Researcher: The starting design is an 86-residue minibinder against a bacterial 2-amino-4-hydroxy-6-hydroxymethyldihydropteridine pyrophosphokinase.

Target: MTAPVTACIGLGANLGDAAGTLRSAFAAIGALPDTALVAASPLYVTPAWGVEDQPDFVNAAARVTTTLPAPALLAALLDIERRFGRDRSREQRWGPRTLDLDLLLYGEAVIDLPGLQVPHPRLHERAFALVPLADVAPELRIAGHGSVREAAFRIDRGAIAAL

Starting binder: DDDDEERREFFEELFEELFEEFGDDENSPEAEFIRDLYEEFEEEFDSGNDDFTIATLILAAYRIYKKHGFDEDFFDALTELLLRNR

Backbone model:
């Protein structure tokens, strides 16, 4: 019997009702087997000033406890992403994804496999991930980069704003 | 229909690779695991599930792993191979 692990998931969307998409994604994450949603961050927006072809991104983070092994948790997140793409109209089935889910942290593990890298290799550089992550898991550590709180404090937040 | 045949062939070749890597003793628990997983694949594919993917297969593998209590090292090795093909 595997002991529960704390894992953190980054969420992003920029098509249609992005905020509604993220709220629905939190519900989907909370419904995963062997997994409990412990905390959901506020939603954050980064304005896409000066670039009309890039809609604003909305980002958030989720903290879960899970007994799913990391590959199974990743597979479940990919399944959620695909369902959100499929739930759009059929003419948009092969278009851009409406939802991005990233496995940011999985306990204290350092995993570097094809398609499964944890901690996410650019997490420490990404304010859009760190800012919401700090709301739900400030004490967790990013291997080689200190705590989430420390990383979020050091980073330039730019124009990121809570919704 | 042509896409279905290509997808089925892809997964059939993947299962051949799984049996080669983990199931050379047909009576081993690993071979039995892979046969159970293959049955899940067949049922999903025959039912017309056009959303069947490597991720779906990993989730099916997890269900079998949890039900039968296999060694975590085997599950990790199996899913690592599956992830290489996603």
């Amino acid at each position: 019997m595997t002991a529960p692990v704390t894992a953190c998931i980054g969420l992003g969307a920029n098509l249609g009702d992005a905020a509604g998409t993220l709220r629905s994604a939190f519900a989907a994450i909370g419904a995963l087997p062997d997994t409990a949603l412990v905390a959901a961050s506020p939603l954050y927006v980064t304005p896409a000033w000066g670039v009309e072809d890039q809609p604003d991104f909305v980002n958030a983070a989720a903290r879960v406890t899970t007994t799913l092994p990391a590959p199974a948790l990743l597979a479940a997140l990919l399944d959620i992403e695909r369902r959100f793409g499929r739930d759009r109209s059929r003419e948009q089935r092969w278009g851009p994804r409406t939802l991005d889910l990233d496995l940011l942290l999985y306990g204290e593990a350092v995993i570097d496999l094809p398609g499964l890298q944890v901690p996410h290799p650019r997490l420490h550089e990404r304010a859009f991930a760190l800012v919401p992550l700090a709301d739900v898991a400030p004490e967790l550590r990013i291997a080689g980069h200190g705590s989430v709180r420390e990383a979020a404090f050091r980073i330039d937040r730019g124009a990121i704003a809570a919704l | 229909d042509d896409d279905d045949e290509e997808r089925r062939e892809f997964f059939e070749e993947l299962f051949e690779e799984l049996f080669e890597e983990f199931g050379d003793d047909e009576n081993s628990p690993e071979a039995e695991f892979i046969r159970d997983l293959y049955e899940e694949f067949e049922e999903e594919f025959d039912s017309g599930n056009d959303d069947f993917t490597i991720a779906t297969l990993i989730l099916a593998a997890y269900r079998i792993y949890k039900k039968h209590g296999f060694d975590e090292d085997f599950f990790d090795a199996l899913t690592e191979l599956l992830l290489r093909n996603r």

How does it sit?

Modeller: Every structure and outcome here is a computed prediction, with no assay behind it. Binder helices 3 and 4 lie against a target helix and its surroundings. From helix 3, A55, I58 and L59 cover the target's A75 and A76, while Y62 and K66 reach its D34. From helix 4, F75 and T79 meet target prolines P69 and P71, and E80, L83 and R84 touch the target's L113 to L116 stretch.

Researcher: What does T79→S do in helix 4?

Modeller: It ranks higher and becomes the parent, the design that later mutants build on. Serine keeps threonine's contact with target P71, though binder E80 loses touch with target L113. Shedding a methyl group may ease the fit against the proline ring, but the contacts show no clear cause.

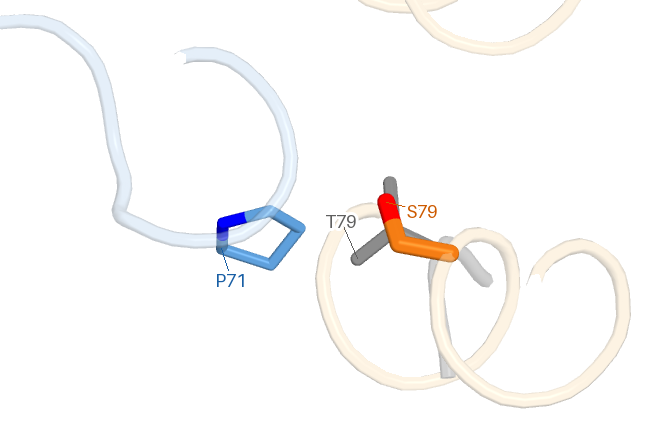
T79→S beside target P71, with the old side chain gray, the new one orange and target residues blue. In every panel, a dashed line is a polar contact in that particular model; the text goes by what most predictions agree on, which may be fewer bonds.

Researcher: And L59→H with R84→V?

Modeller: That mutant ranks far lower, with no reliable placement on the target. In the parent, L59 covers target A75 and A76, and R84 rests against target P114. A polar histidine may suit those alanines poorly, but either swap could be responsible.

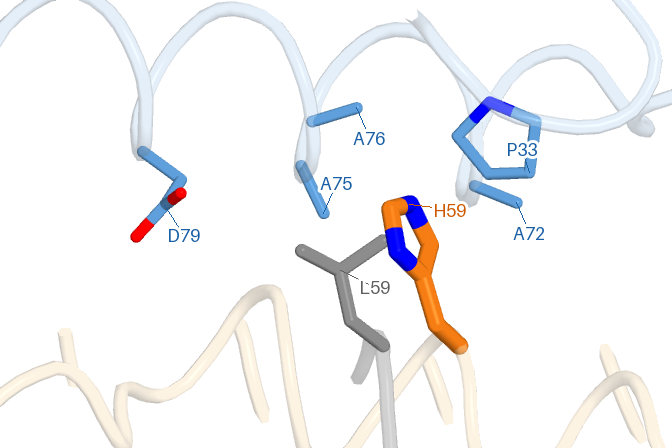
L59→H near target A72, A75, A76 and D79.

Researcher: What about L59→I with L83→A?

Modeller: The calculation strongly disfavors the pair and leaves the pose uncertain. Isoleucine branches closer to the backbone than leucine, so it may fit the target's alanines differently. Alanine probably cannot reach target L74, which L83 touches in the parent. The two effects cannot be separated.

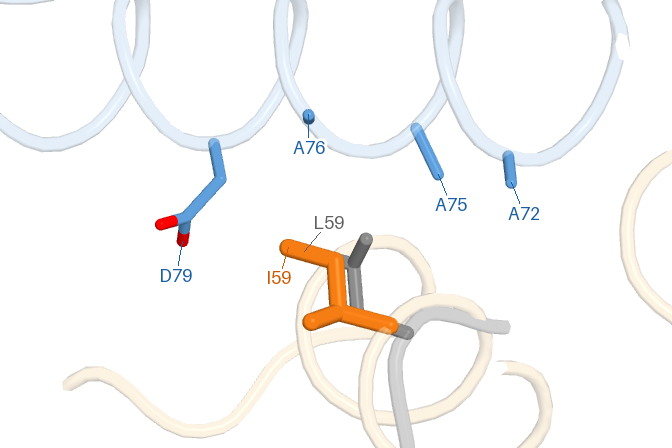
L59→I near target A72, A75, A76 and D79.

Researcher: How does F75→L fare alone?

Modeller: It comes out far behind in the prediction. The parent's F75 lies against target P69, whereas the mutant has no dependable pose. Aromatic faces pair well with proline rings, so hydrophobicity alone may not be enough here.

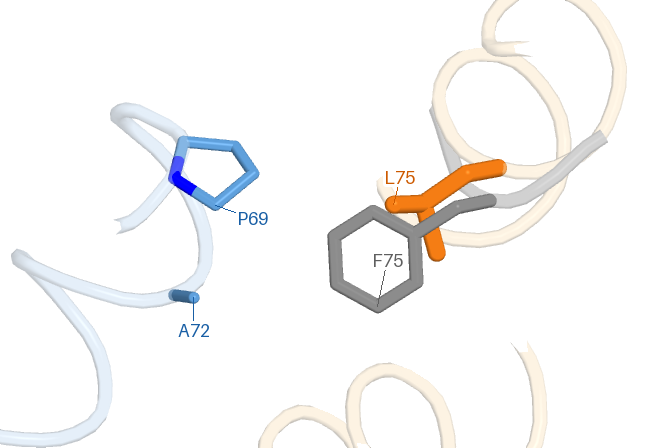
F75→L beside target P69 and A72.

Researcher: Suppose L59→I comes with F75→Y.

Modeller: This ranks lower, though less severely than the previous mutant. Tyrosine keeps a ring that could meet target P69 but adds a hydroxyl, while isoleucine reshapes the side chain that covered target A75 and A76. The placement is uncertain, and neither swap can be singled out.

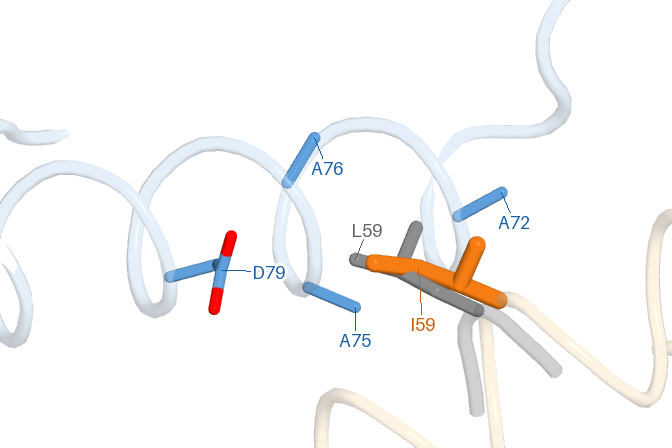
L59→I, from the mutant with F75→Y, near target A72, A75 and A76.

Researcher: What happens with Y62→E in helix 3?

Modeller: It is predicted to destabilize the complex greatly, and no convincing pose emerges. Y62 hydrogen-bonds to target D34 and nestles against target L68, P69 and A72. Glutamate gives up the ring and the hydrogen-bond donor, and would bring a negative charge near an aspartate.

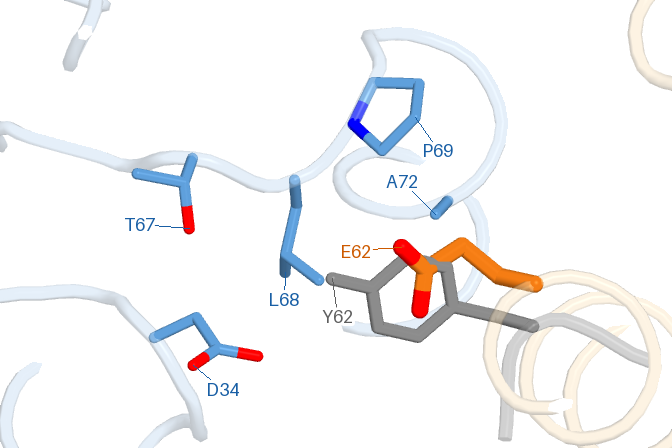
Y62→E among target D34, L68, P69 and A72.

Researcher: And E72→M in helix 4?

Modeller: The ranking is essentially unchanged, so the parent stays. E72 has no consistent target contact. Methionine reaches target P69, and binder E80 regains target L113, but these added contacts bring no evident benefit.

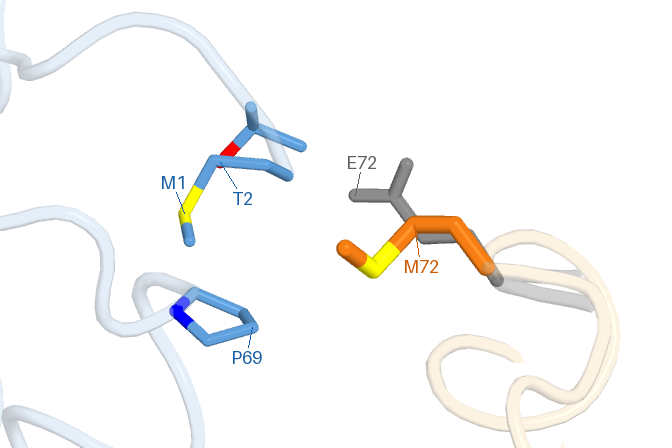
E72→M near target M1, T2 and P69.

Researcher: What of T53→N, L59→Y and R86→L together?

Modeller: They come out behind, without a trustworthy pose. In the parent, loop residue T53 touches target R82, L59 covers the alanines, and the binder's terminal R86 leans on target L78. Tyrosine may be too bulky at 59, but that is a guess with two other swaps present.

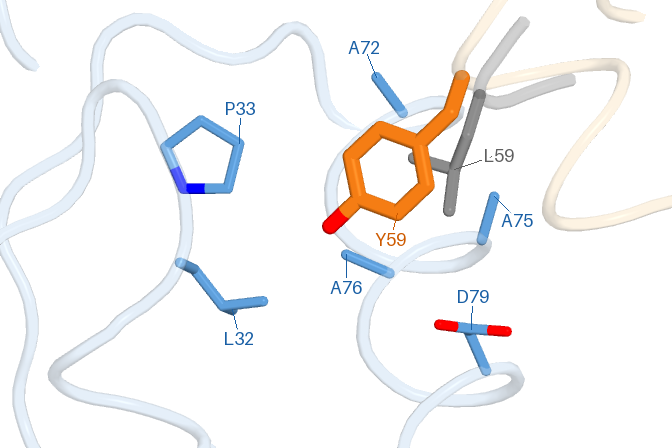
L59→Y near target P33, A72, A75, A76 and D79.

Researcher: How about Y62→G?

Modeller: That ranks far lower, and the binder's position becomes unclear. Glycine offers nothing to replace the hydrogen bond to target D34 or the ring against target L68, P69 and A72, and it tends to weaken helices. Since uncharged glycine also fares badly, losing tyrosine probably matters beyond any repulsion from glutamate.

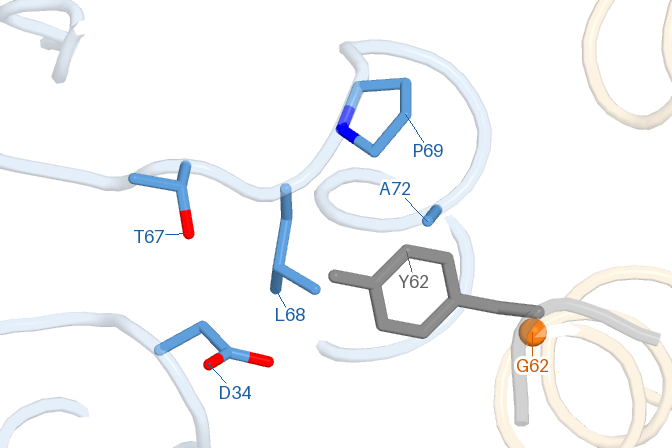
Y62→G among target D34, L68, P69 and A72.

Researcher: And I58→N with E80→Y?

Modeller: The pair is heavily disfavored by the calculation, with no well-defined arrangement. The parent's I58 touches target A75, and its E80 touches target P114. Asparagine could put a polar group into a nonpolar patch, or tyrosine could crowd the target loop.

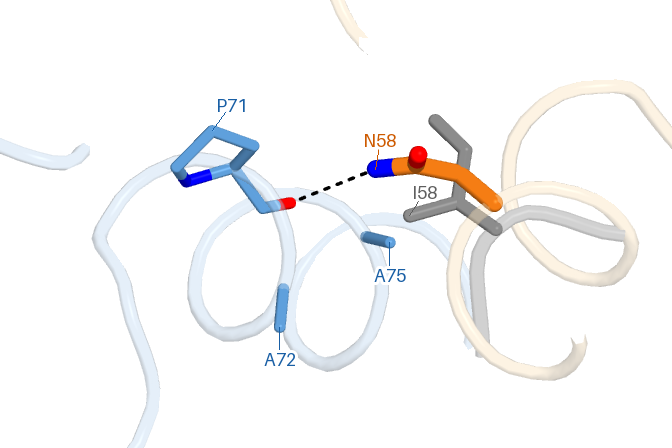
I58→N near target P71, A72 and A75.

Researcher: What does L59→P do?

Modeller: The prediction puts it far behind and cannot place it reliably. Proline removes the leucine that covers target A75 and A76, and lacks the backbone NH needed within a helix. Lost contact and a distorted helix 3 are both plausible causes.

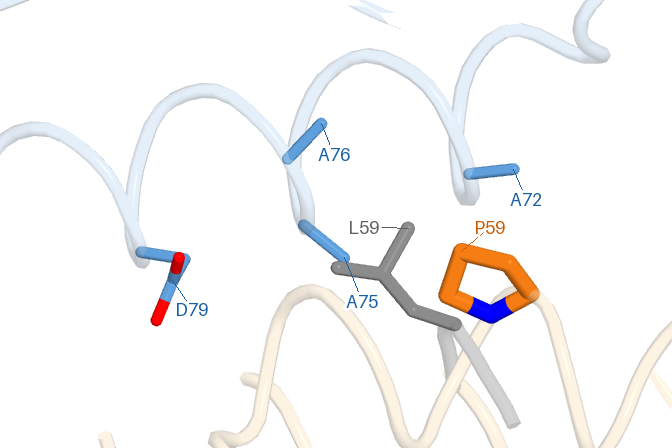
L59→P near target A72, A75, A76 and D79.

Researcher: What about D76→Y in helix 4?

Modeller: It ranks far higher and is the new parent. Aspartate makes no lasting target contact, whereas tyrosine lies against target P69 and P71 and hydrogen-bonds to the backbone of target A70. Binder E80 also recovers its contact with target L113. The likely advantage is a ring that covers the prolines while its hydroxyl finds a polar partner.

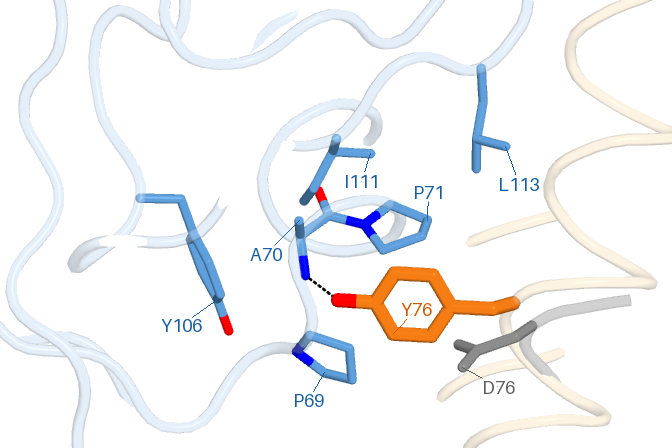
D76→Y beside target P69, A70 and P71.

Researcher: And T53→D with A55→P?

Modeller: Together they are predicted to stabilize the complex, and both carry forward. T53 only touches target R82, but aspartate forms a salt bridge with it, and binder T56 gains a hydrogen bond to the same arginine. P55 keeps alanine's contacts with target A75 and L78, and sits early in helix 3, where proline is usually easier to accommodate. The charge pairing is an appealing explanation, though neither swap is tested alone.

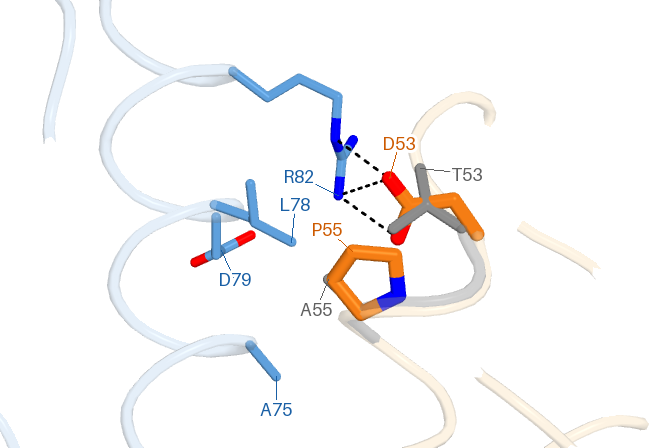
T53→D and A55→P near target A75, L78, D79 and R82.

Researcher: Does D50→A change anything?

Modeller: It comes out about level, and the parent is retained. Neither side chain at this loop position holds a contact with the target, which may be why the charge matters little.

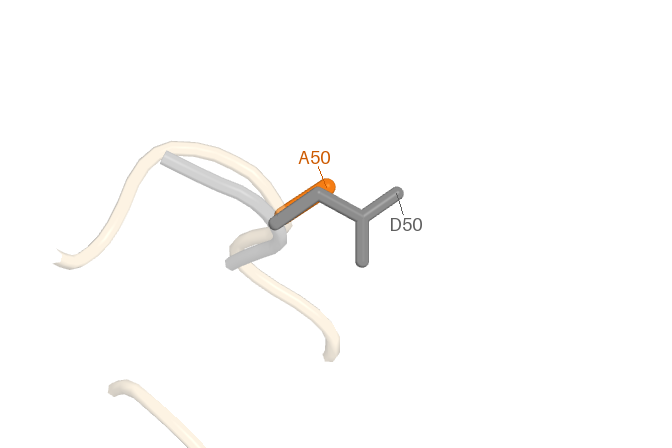
D50→A, with no target residue close enough to be drawn.

Researcher: What about L14→I, G69→E and R86→L?

Modeller: The calculation favors this mutant, making it the parent. Binder positions 14, in helix 1, and 69, in a loop, have no stable target contact before or after. L86 keeps arginine's contact with target L78, a natural partner for a nonpolar side chain. Meanwhile, binder D51 stops resting against the target's own R86, and T56 loses its hydrogen bond to target R82. The contacts do not settle which swap helps.

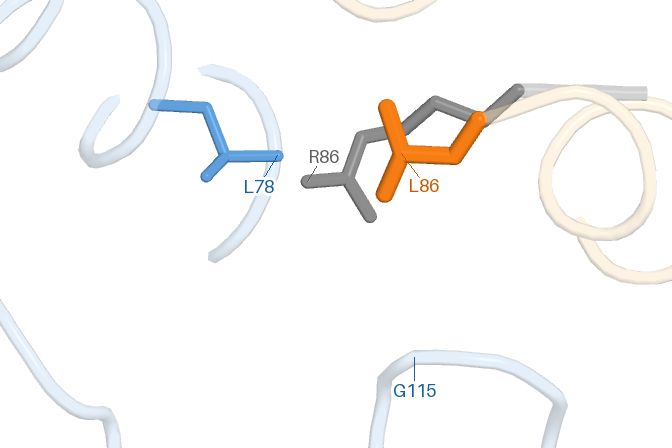
R86→L on the binder, near target L78 and G115.

Researcher: Which design is best overall?

Modeller: That one, which carries L14→I, T53→D, A55→P, G69→E, D76→Y, T79→S and R86→L. It ranks far higher than the start, and its predicted interface is confident.

Final binder: DDDDEERREFFEEIFEELFEEFGDDENSPEAEFIRDLYEEFEEEFDSGNDDFDIPTLILAAYRIYKKHEFDEDFFYALSELLLRNL

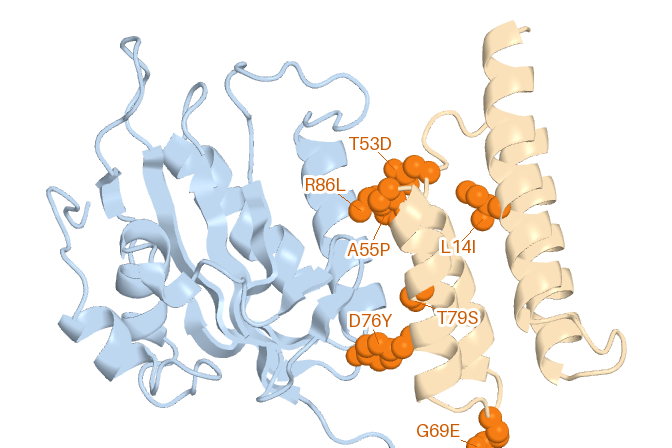
The final complex, with the target pale blue, the binder pale orange and side chains that differ from the start as orange spheres.

Researcher: So what does this target want from a binder?

Modeller: The predictions favor aromatic side chains around the target's P69 to A72: Y62, which also hydrogen-bonds to target D34, F75, and Y76, which reaches the target backbone. Beside target P71, serine is preferred to threonine at 79.

With less certainty, since most of those swaps come in groups, they favor nonpolar P55, I58, L59 and L86 over target A75, A76 and L78, and acidic D51 and D53 facing target R82. The best design also keeps K66 paired with target D34, and E80, L83 and R84 along the target's L113 to L116 stretch.

They argue against removing the ring at 62 or 75 and against proline at 59. Every mutant replacing L59 falls behind, so leucine is the safest choice there.